Q: The target is small ribosomal subunit protein uS7 from Candidatus Berkelbacteria: MRGRSSFKKPHFTLEPKYQDPMLSKLVNKVMIGGKKETAQTIVYAALEKLAAERKVEVPFLLREIVEKASPILEVRSRRVGGANYQVPMEVRPARKVILVMRWLLAAARAVKGKPMADALYNEMKNILDSTGAVMKKREDLHKMAEANRAFAHFARY

The starting nanobody, numbered sequentially, is: QVQLVESGGGLVQAGGSLRLSCAASGITSSIYAMGWYRQAPGKERELVAGIGTTLGSTYYADSVKGRFTISRDNAKNTVYLQMNSLKPEDTAVYYCAARSIGGRGPDYWGQGTQVTVSS

Computed backbone of the complex, before any changes:
Amino acid sequence: MRGRSSFKKPHFTLEPKYQDPMLSKLVNKVMIGGKKETAQTIVYAALEKLAAERKVEVPFLLREIVEKASPILEVRSRRVGGANYQVPMEVRPARKVILVMRWLLAAARAVKGKPMADALYNEMKNILDSTGAVMKKREDLHKMAEANRAFAHFARY
Amino acid sequence: QVQLVESGGGLVQAGGSLRLSCAASGITSSIYAMGWYRQAPGKERELVAGIGTTLGSTYYADSVKGRFTISRDNAKNTVYLQMNSLKPEDTAVYYCAARSIGGRGPDYWGQGTQVTVSS
């Protein structure tokens, strides 16, 4: 019987090709109806094409995309003294990954007339080229946080 | 404007260690990644190691995996490269580089620091 330490969190099943946790999260986000093999095919096709063009390894490429697209700040609604405020807050690391993958998938799925692998490839390429819907979403989030900078101290409570 | 200043290079015997530092100054808010490149005589500049400033993700070239460690001190805007088990093949000029949101690759470079590994 395989024992587990009481102090370790369970890990999720890693995708078979790269054994990479971040890539596995992306596969899970792409997956529809439990069709994991289809999601893996889509993700590998998009990333491997872009990695070959950029002459880098897939795990490095994915990290560059996520690091570049990651938001630093967001706003959260808080009630203070009977009024609602948009309070700028630092985005936690796990949430940065979630937001980037959410935005990436939303942008890719909004594309009509293309296979998902092609749409995903194009959106990732846009991020690396500092263009596209994901980088715009990041910019808009930071503009909202900056516009509400006066309320930043409310995040402490 | 971002300025990058490297230090820590020198001469070391094979099997030895060095620690490179790269201090970043100026307007650094748009920097999402920093890294170390190297250029040996007669060769093209190559990426050695990289670290992201938003998540802290790391990358290592295959030739240095297990021997080199990249790290970052956010409080000092400084990136380090710990180089262990050095080989003569590691002899090169090492450059710190930074990647910005608006760029398509490394946008800022230091002047480089020489690392020489004698056999």
């Amino acid at each position: 019987m395989r024992g587990r330490s009481s102090f370790k969190k369970p890990h999720f099943t890693l995708e078979p090709k790269y054994q990479d946790p971040m890539l596995s999260k992306l596969v899970n986000k792409v997956m529809i109806g439990g069709k994991k093999e289809t999601a893996q095919t889509i993700v590998y096709a998009a990333l491997e094409k872009l990695a070959a063009e950029r002459k880098v390894e897939v795990p490095f490429l994915l990290r560059e995309i996520v690091e570049k697209a990651s938001p630093i700040l967001e706003v959260r609604s808080r009630r203070v003294g009977g009024a609602n405020y948009q309070v700028p807050m630092e985005v936690r690391p796990a949430r940065k990954v979630i937001l980037v993958m959410r935005w990436l998938l939303a942008a890719a799925r909004a594309v009509k007339g293309k296979p998902m692998a092609d749409a995903l490839y194009n959106e990732m390429k846009n991020i690396l080229d500092s263009t596209g819907a994901v980088m715009k979403k990041r910019e808009d989030l930071h503009k909202m946080a900056e516009a509400n900078r006066a309320f930043a101290h409310f995040a402490r409570y | 404007q971002v300025q990058l200043v490297e230090s820590g290079g020198g001469l070391v015997q094979a099997g030895g260690s060095l620690r490179l530092s790269c201090a970043a100054s100026g307007i650094t808010s748009s920097i999402y990644a920093m890294g170390w490149y190297r250029q040996a005589p007669g060769k093209e500049r190559e990426l050695v190691a990289g670290i992201g400033t938003t998540l802290g993700s790391t990358y290592y070239a295959d030739s240095v995996k297990g021997r080199f460690t990249i790290s970052r001190d956010n409080a000092k805007n400084t990136v380090y490269l710990q180089m262990n088990s050095l080989k003569p093949e590691d002899t090169a000029v090492y450059y710190c580089a930074a990647r910005s949101i608006g760029g398509r690759g490394p946008d800022y470079w230091g002047q480089g620091t020489q690392v020489t590994v004698s056999s």

A: Every structure and binding outcome here is a prediction, with no measurement behind it.

Q: What do Y32H, Y59D and G102L do to the nanobody in the first trial?

A: The variant is far less likely to bind, by the model, and has no reliable pose. In the starting design, Y32 in CDR1 hydrogen-bonds to target E64 and rests against E67 and K68, Y59 in CDR2 lies on target F60, and G102 in CDR3 only grazes target S130. Losing either tyrosine could matter, but the mutations cannot be judged separately.

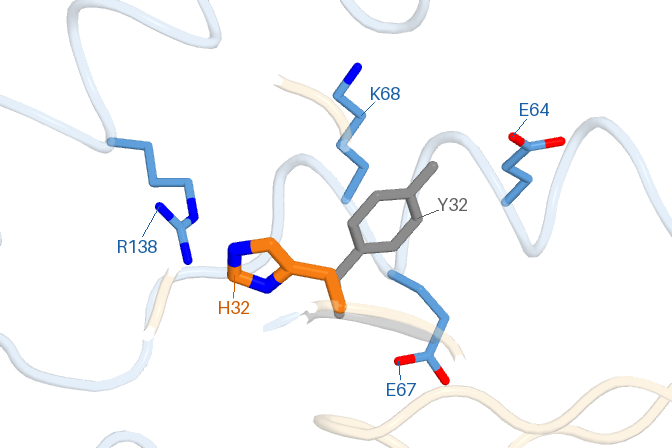
Y32H overlaid on the earlier pose near target E64, E67, K68 and R138, with the old side chain gray, the new one orange and target residues blue. Here and below, any dashes link polar atoms that lie close in one sampled model; some don't hold up in repeat predictions, and the text doesn't count them.

Q: How does G56L, in CDR2, compare with the starting design?

A: The modelled interaction gets weaker. Leucine keeps the backbone hydrogen bond to target E67, and binder Y59 picks up target E57, but neighboring T54 and S57 lose hydrogen bonds to target E67, and T54 also to K96. Glycine may permit a loop shape that leucine disturbs.

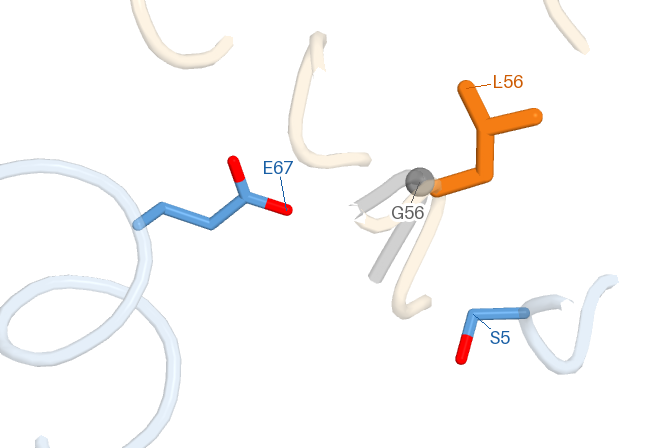
G56L with target S5 and E67.

Q: What about Y32H, G56T and S57N together?

A: They are predicted to impair binding severely, leaving no dependable pose. Binder G56 and S57 both hydrogen-bonded to target E67, and Y32 lay against it, so several supports for one glutamate change at once. Their individual effects are unknown.

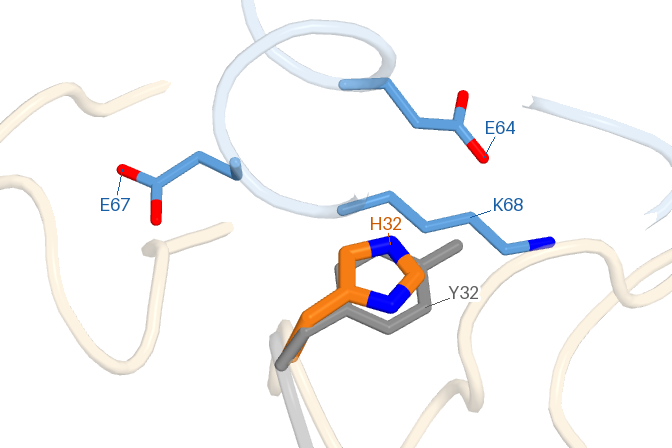
Y32H overlaid on the earlier pose, with target E64, E67 and K68.

Q: And Y32I, S57I and I101V?

A: This is expected to be a much weaker binder, and its placement is uncertain. Isoleucine lacks the hydroxyls that binder Y32 and S57 offer to the target's glutamates. Valine also shortens CDR3's I101, which lay against target R138, though no single mutation can be blamed.

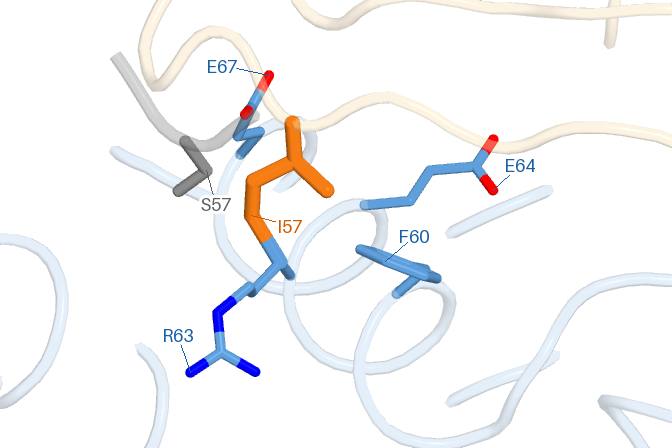
S57I with target F60, R63, E64 and E67.

Q: What happens with G52R alone?

A: The modelled interface deteriorates sharply, with no convincing pose. This CDR2 glycine only brushed target E67. Arginine might seem suited to the acidic surroundings, but its long, charged side chain may not fit so close to the helix, where target R63 also sits.

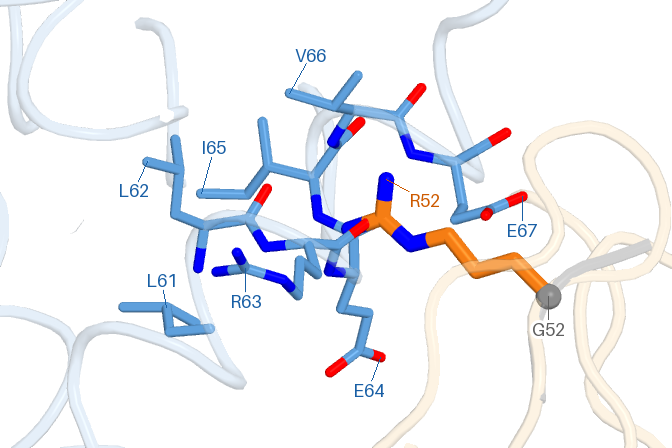
G52R overlaid on the earlier pose, with target residues L61 through E67.

Q: How does T54Q, also in CDR2, fare?

A: It is predicted to improve binding, and becomes the best design so far. Threonine hydrogen-bonded to target E67 and K96 and touched I72. Glutamine keeps the backbone bond to E67, bonds to K96 through its side chain, and lies against E67 and S70, while binder I101 gains contact with target K68. The longer reach may suit this polar patch.

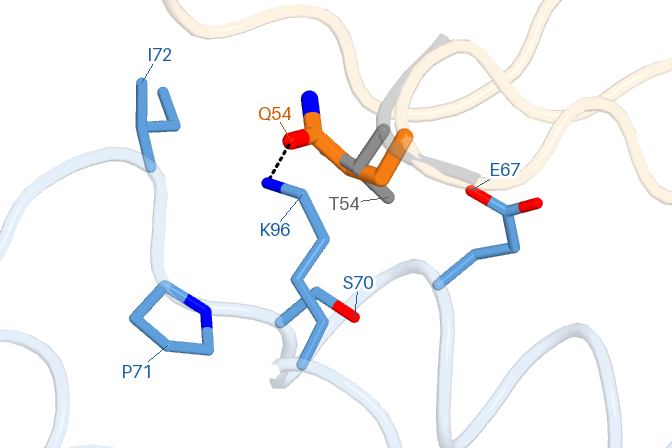
T54Q with target E67, S70, P71, I72 and K96.

Q: With Q54 in place, what does G103D do?

A: The modelled interaction weakens. The backbone of this CDR3 glycine hydrogen-bonded to target K68 and S130, whereas aspartate makes no lasting contact, and binder I101 loses target R138. A side chain here probably hinders the loop's close approach.

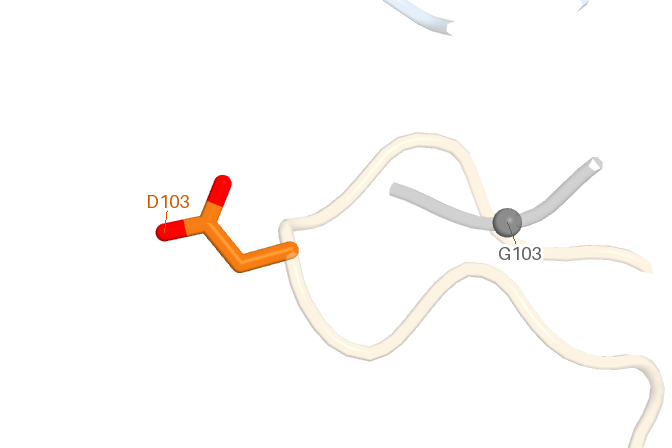
G103D, with the old binder overlaid on the new pose and no target residue near enough to draw.

Q: What comes of Q54K, S57R and G102N?

A: Binding becomes much less likely, by the model, and no trustworthy pose emerges. Binder Q54 bonded to target K96, and S57 sat against target R63, so the new lysine and arginine could each face a like charge. That is only an inference, especially with G102 changing too.

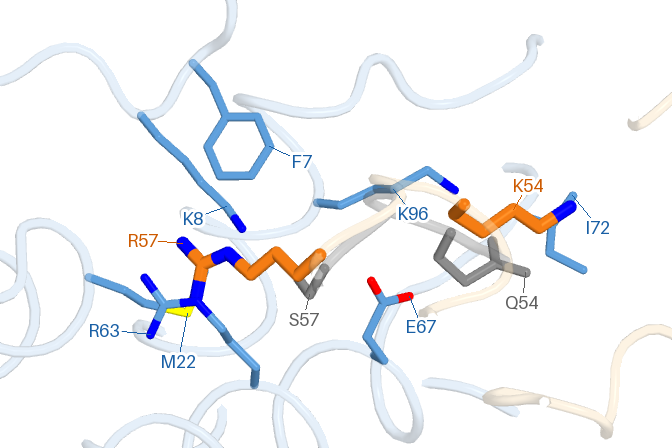
S57R and Q54K overlaid on the earlier pose, with target residues including R63, E67 and K96.

Q: What is the effect of R99P in CDR3?

A: Predicted binding is greatly impaired, and the pose is unresolved. Binder R99 formed a salt bridge with target E64. Proline has no charge and restricts the backbone, so either the lost pairing or a reshaped loop could be responsible.

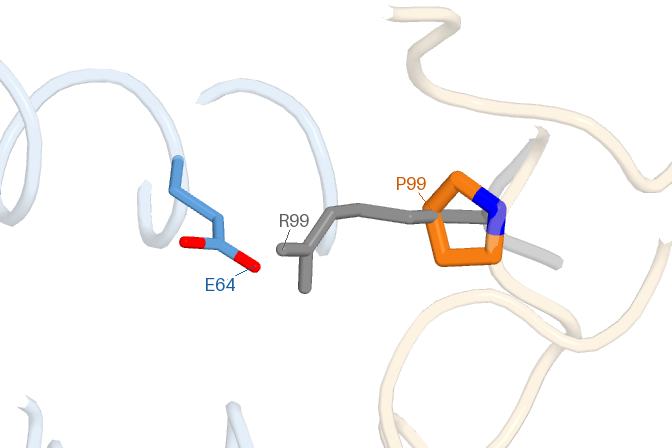
R99P overlaid on the earlier pose, with target E64.

Q: And Y32D by itself?

A: The model expects a far weaker binder and cannot place it with confidence. Tyrosine hydrogen-bonded to target E64 and covered E67 and K68. Aspartate removes the ring and brings negative charge toward two glutamates. Every replacement of binder Y32 has fared badly, but only this trial isolates the position.

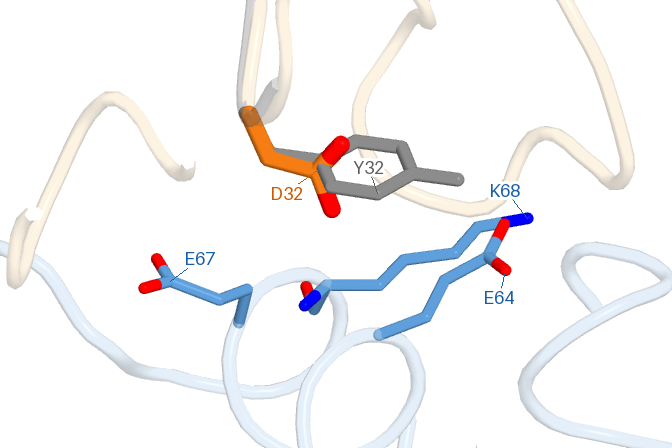
Y32D overlaid on the earlier pose, with target E64, E67 and K68.

Q: What do Q54I, S57Y and G103Q give?

A: The modelled interface deteriorates greatly. Binder I54 touches target K96 but cannot make glutamine's hydrogen bond. Y57 lies against target M22 and R63, giving up serine's bonds to E67. Q103 keeps the backbone bond to target S130 but not to K68, and binder L55 loses target V97. The losses are too spread out to assign to one mutation.

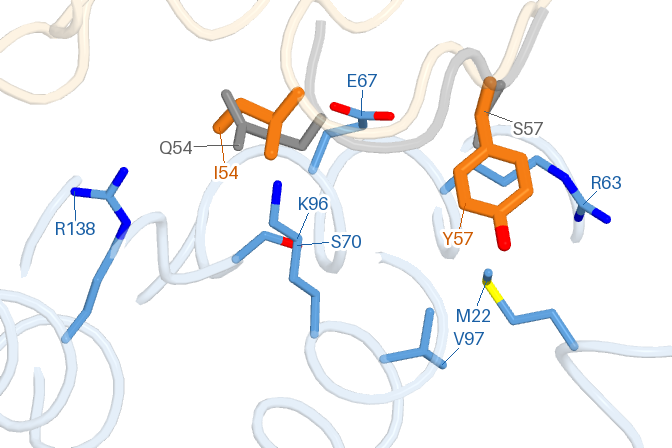
Q54I and S57Y with target residues including M22, R63, E67 and K96.

Q: What about G52L, Q54Y and S57A?

A: This is expected to be a stronger binder, and it replaces T54Q as the best design so far. Where glycine hardly reached the target, binder L52 nestles against F60, R63, E64 and E67. Y54 keeps the backbone bond and packing with target E67 but drops S70 and K96, while A57 touches R63 and no longer bonds to E67.

Nearby, binder L55 trades target P93, K96 and V97 for R63, and Y59 gains target V56 and a hydrogen bond to the K55 backbone. Leucine may fill a gap that arginine could not use, since even charged target residues offer nonpolar stems. Still, the credit belongs to the set.

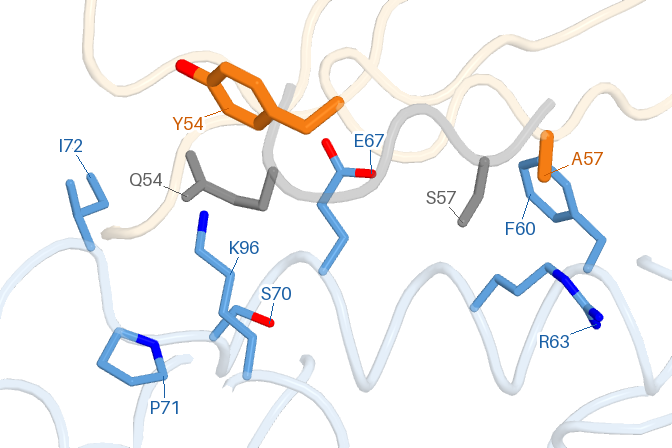
Q54Y and S57A with target residues including F60, R63, E67 and K96.

Q: From that design, how do Y54H, I101V and R104Q fare?

A: The modelled interaction is essentially unchanged, so they are not carried forward. Binder H54 adds a hydrogen bond to target E67, while V101 keeps S130 and R138 but loses K68. Q104 stays against target D129, as arginine did, and bonds to its backbone. Elsewhere, binder L55 gains target V66 and T53 loses its bond to E67. Gains and losses may cancel.

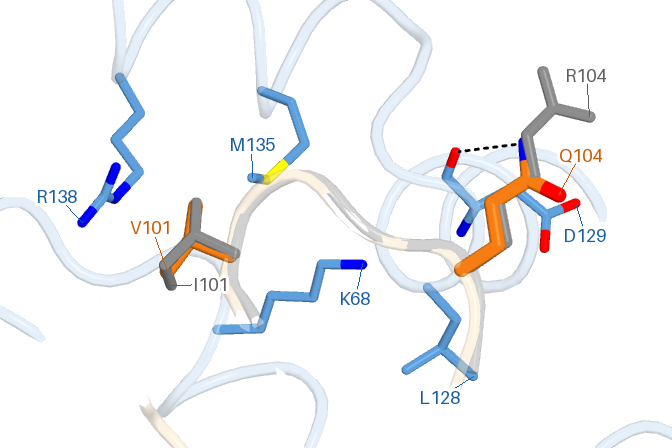
I101V and R104Q with target K68, L128, D129, M135 and R138.

Q: What do T53N, I101G and G103Q do?

A: They make binding far less likely, by the model. Binder N53 lacks threonine's backbone bond to target E67. G101 only skims target K68 and S130 and loses R138, Q103 makes neither of glycine's bonds, and binder R104 leaves target D129. Although binder L55 gains target V66, CDR3 largely lets go, plausibly through the combined changes.

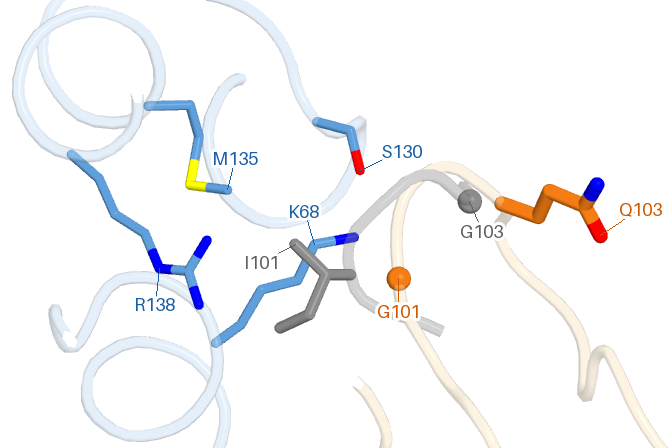
G103Q and I101G with target K68, S130, M135 and R138.

Q: And Y59R?

A: The modelled interaction gets much weaker, with no credible pose. Binder Y59 lay across target V56, E57 and F60 and hydrogen-bonded to the K55 backbone. Arginine could in principle pair with E57, but probably cannot replace the ring's fit.

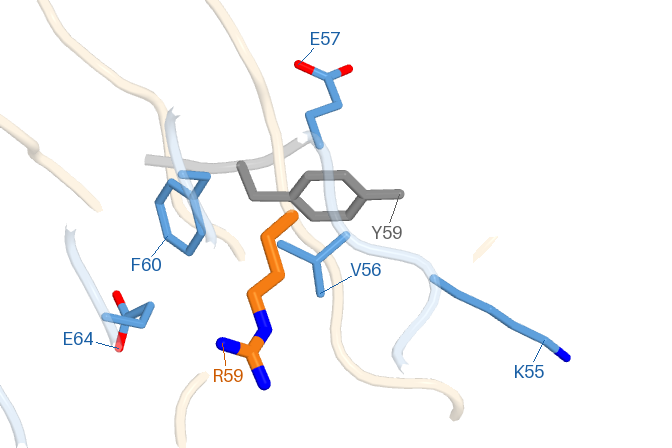
Y59R overlaid on the earlier pose, with target K55, V56, E57, F60 and E64.

Q: Which design is best overall?

A: The one carrying G52L, T54Y and S57A relative to the start. It is expected to be a far stronger binder, and its interface is modelled with confidence: QVQLVESGGGLVQAGGSLRLSCAASGITSSIYAMGWYRQAPGKERELVAGILTYLGATYYADSVKGRFTISRDNAKNTVYLQMNSLKPEDTAVYYCAARSIGGRGPDYWGQGTQVTVSS

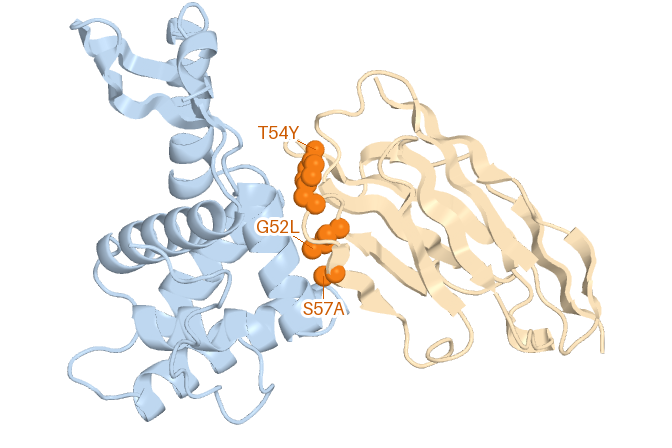
The whole final complex, with the target pale blue, the binder pale orange and side chains that differ from the start as orange spheres.

Q: What does this target want from a binder?

A: The predictions favor covering the target helix from F60 to K68. Binder Y32 and Y59 supply aromatic rings with hydrogen-bonding hydroxyls, R99 supplies a positive partner for target E64, and the backbone at binder positions 53 to 55 holds target E67. Leucine at 52 is favored in combination with tyrosine at 54 and a small alanine at 57, although 54 accepts several side chains. In CDR3, the predictions favor a branched hydrophobic residue at 101 against target R138 and glycine at 103 beside K68 and S130.

They argue against aspartate at binder position 32 or 103, arginine at 52 or 59, leucine at 56 and proline at 99. Larger residues at 57 also fare poorly, though only in combinations. Despite the target's acidic patch, close fit appears to matter more than added positive charge.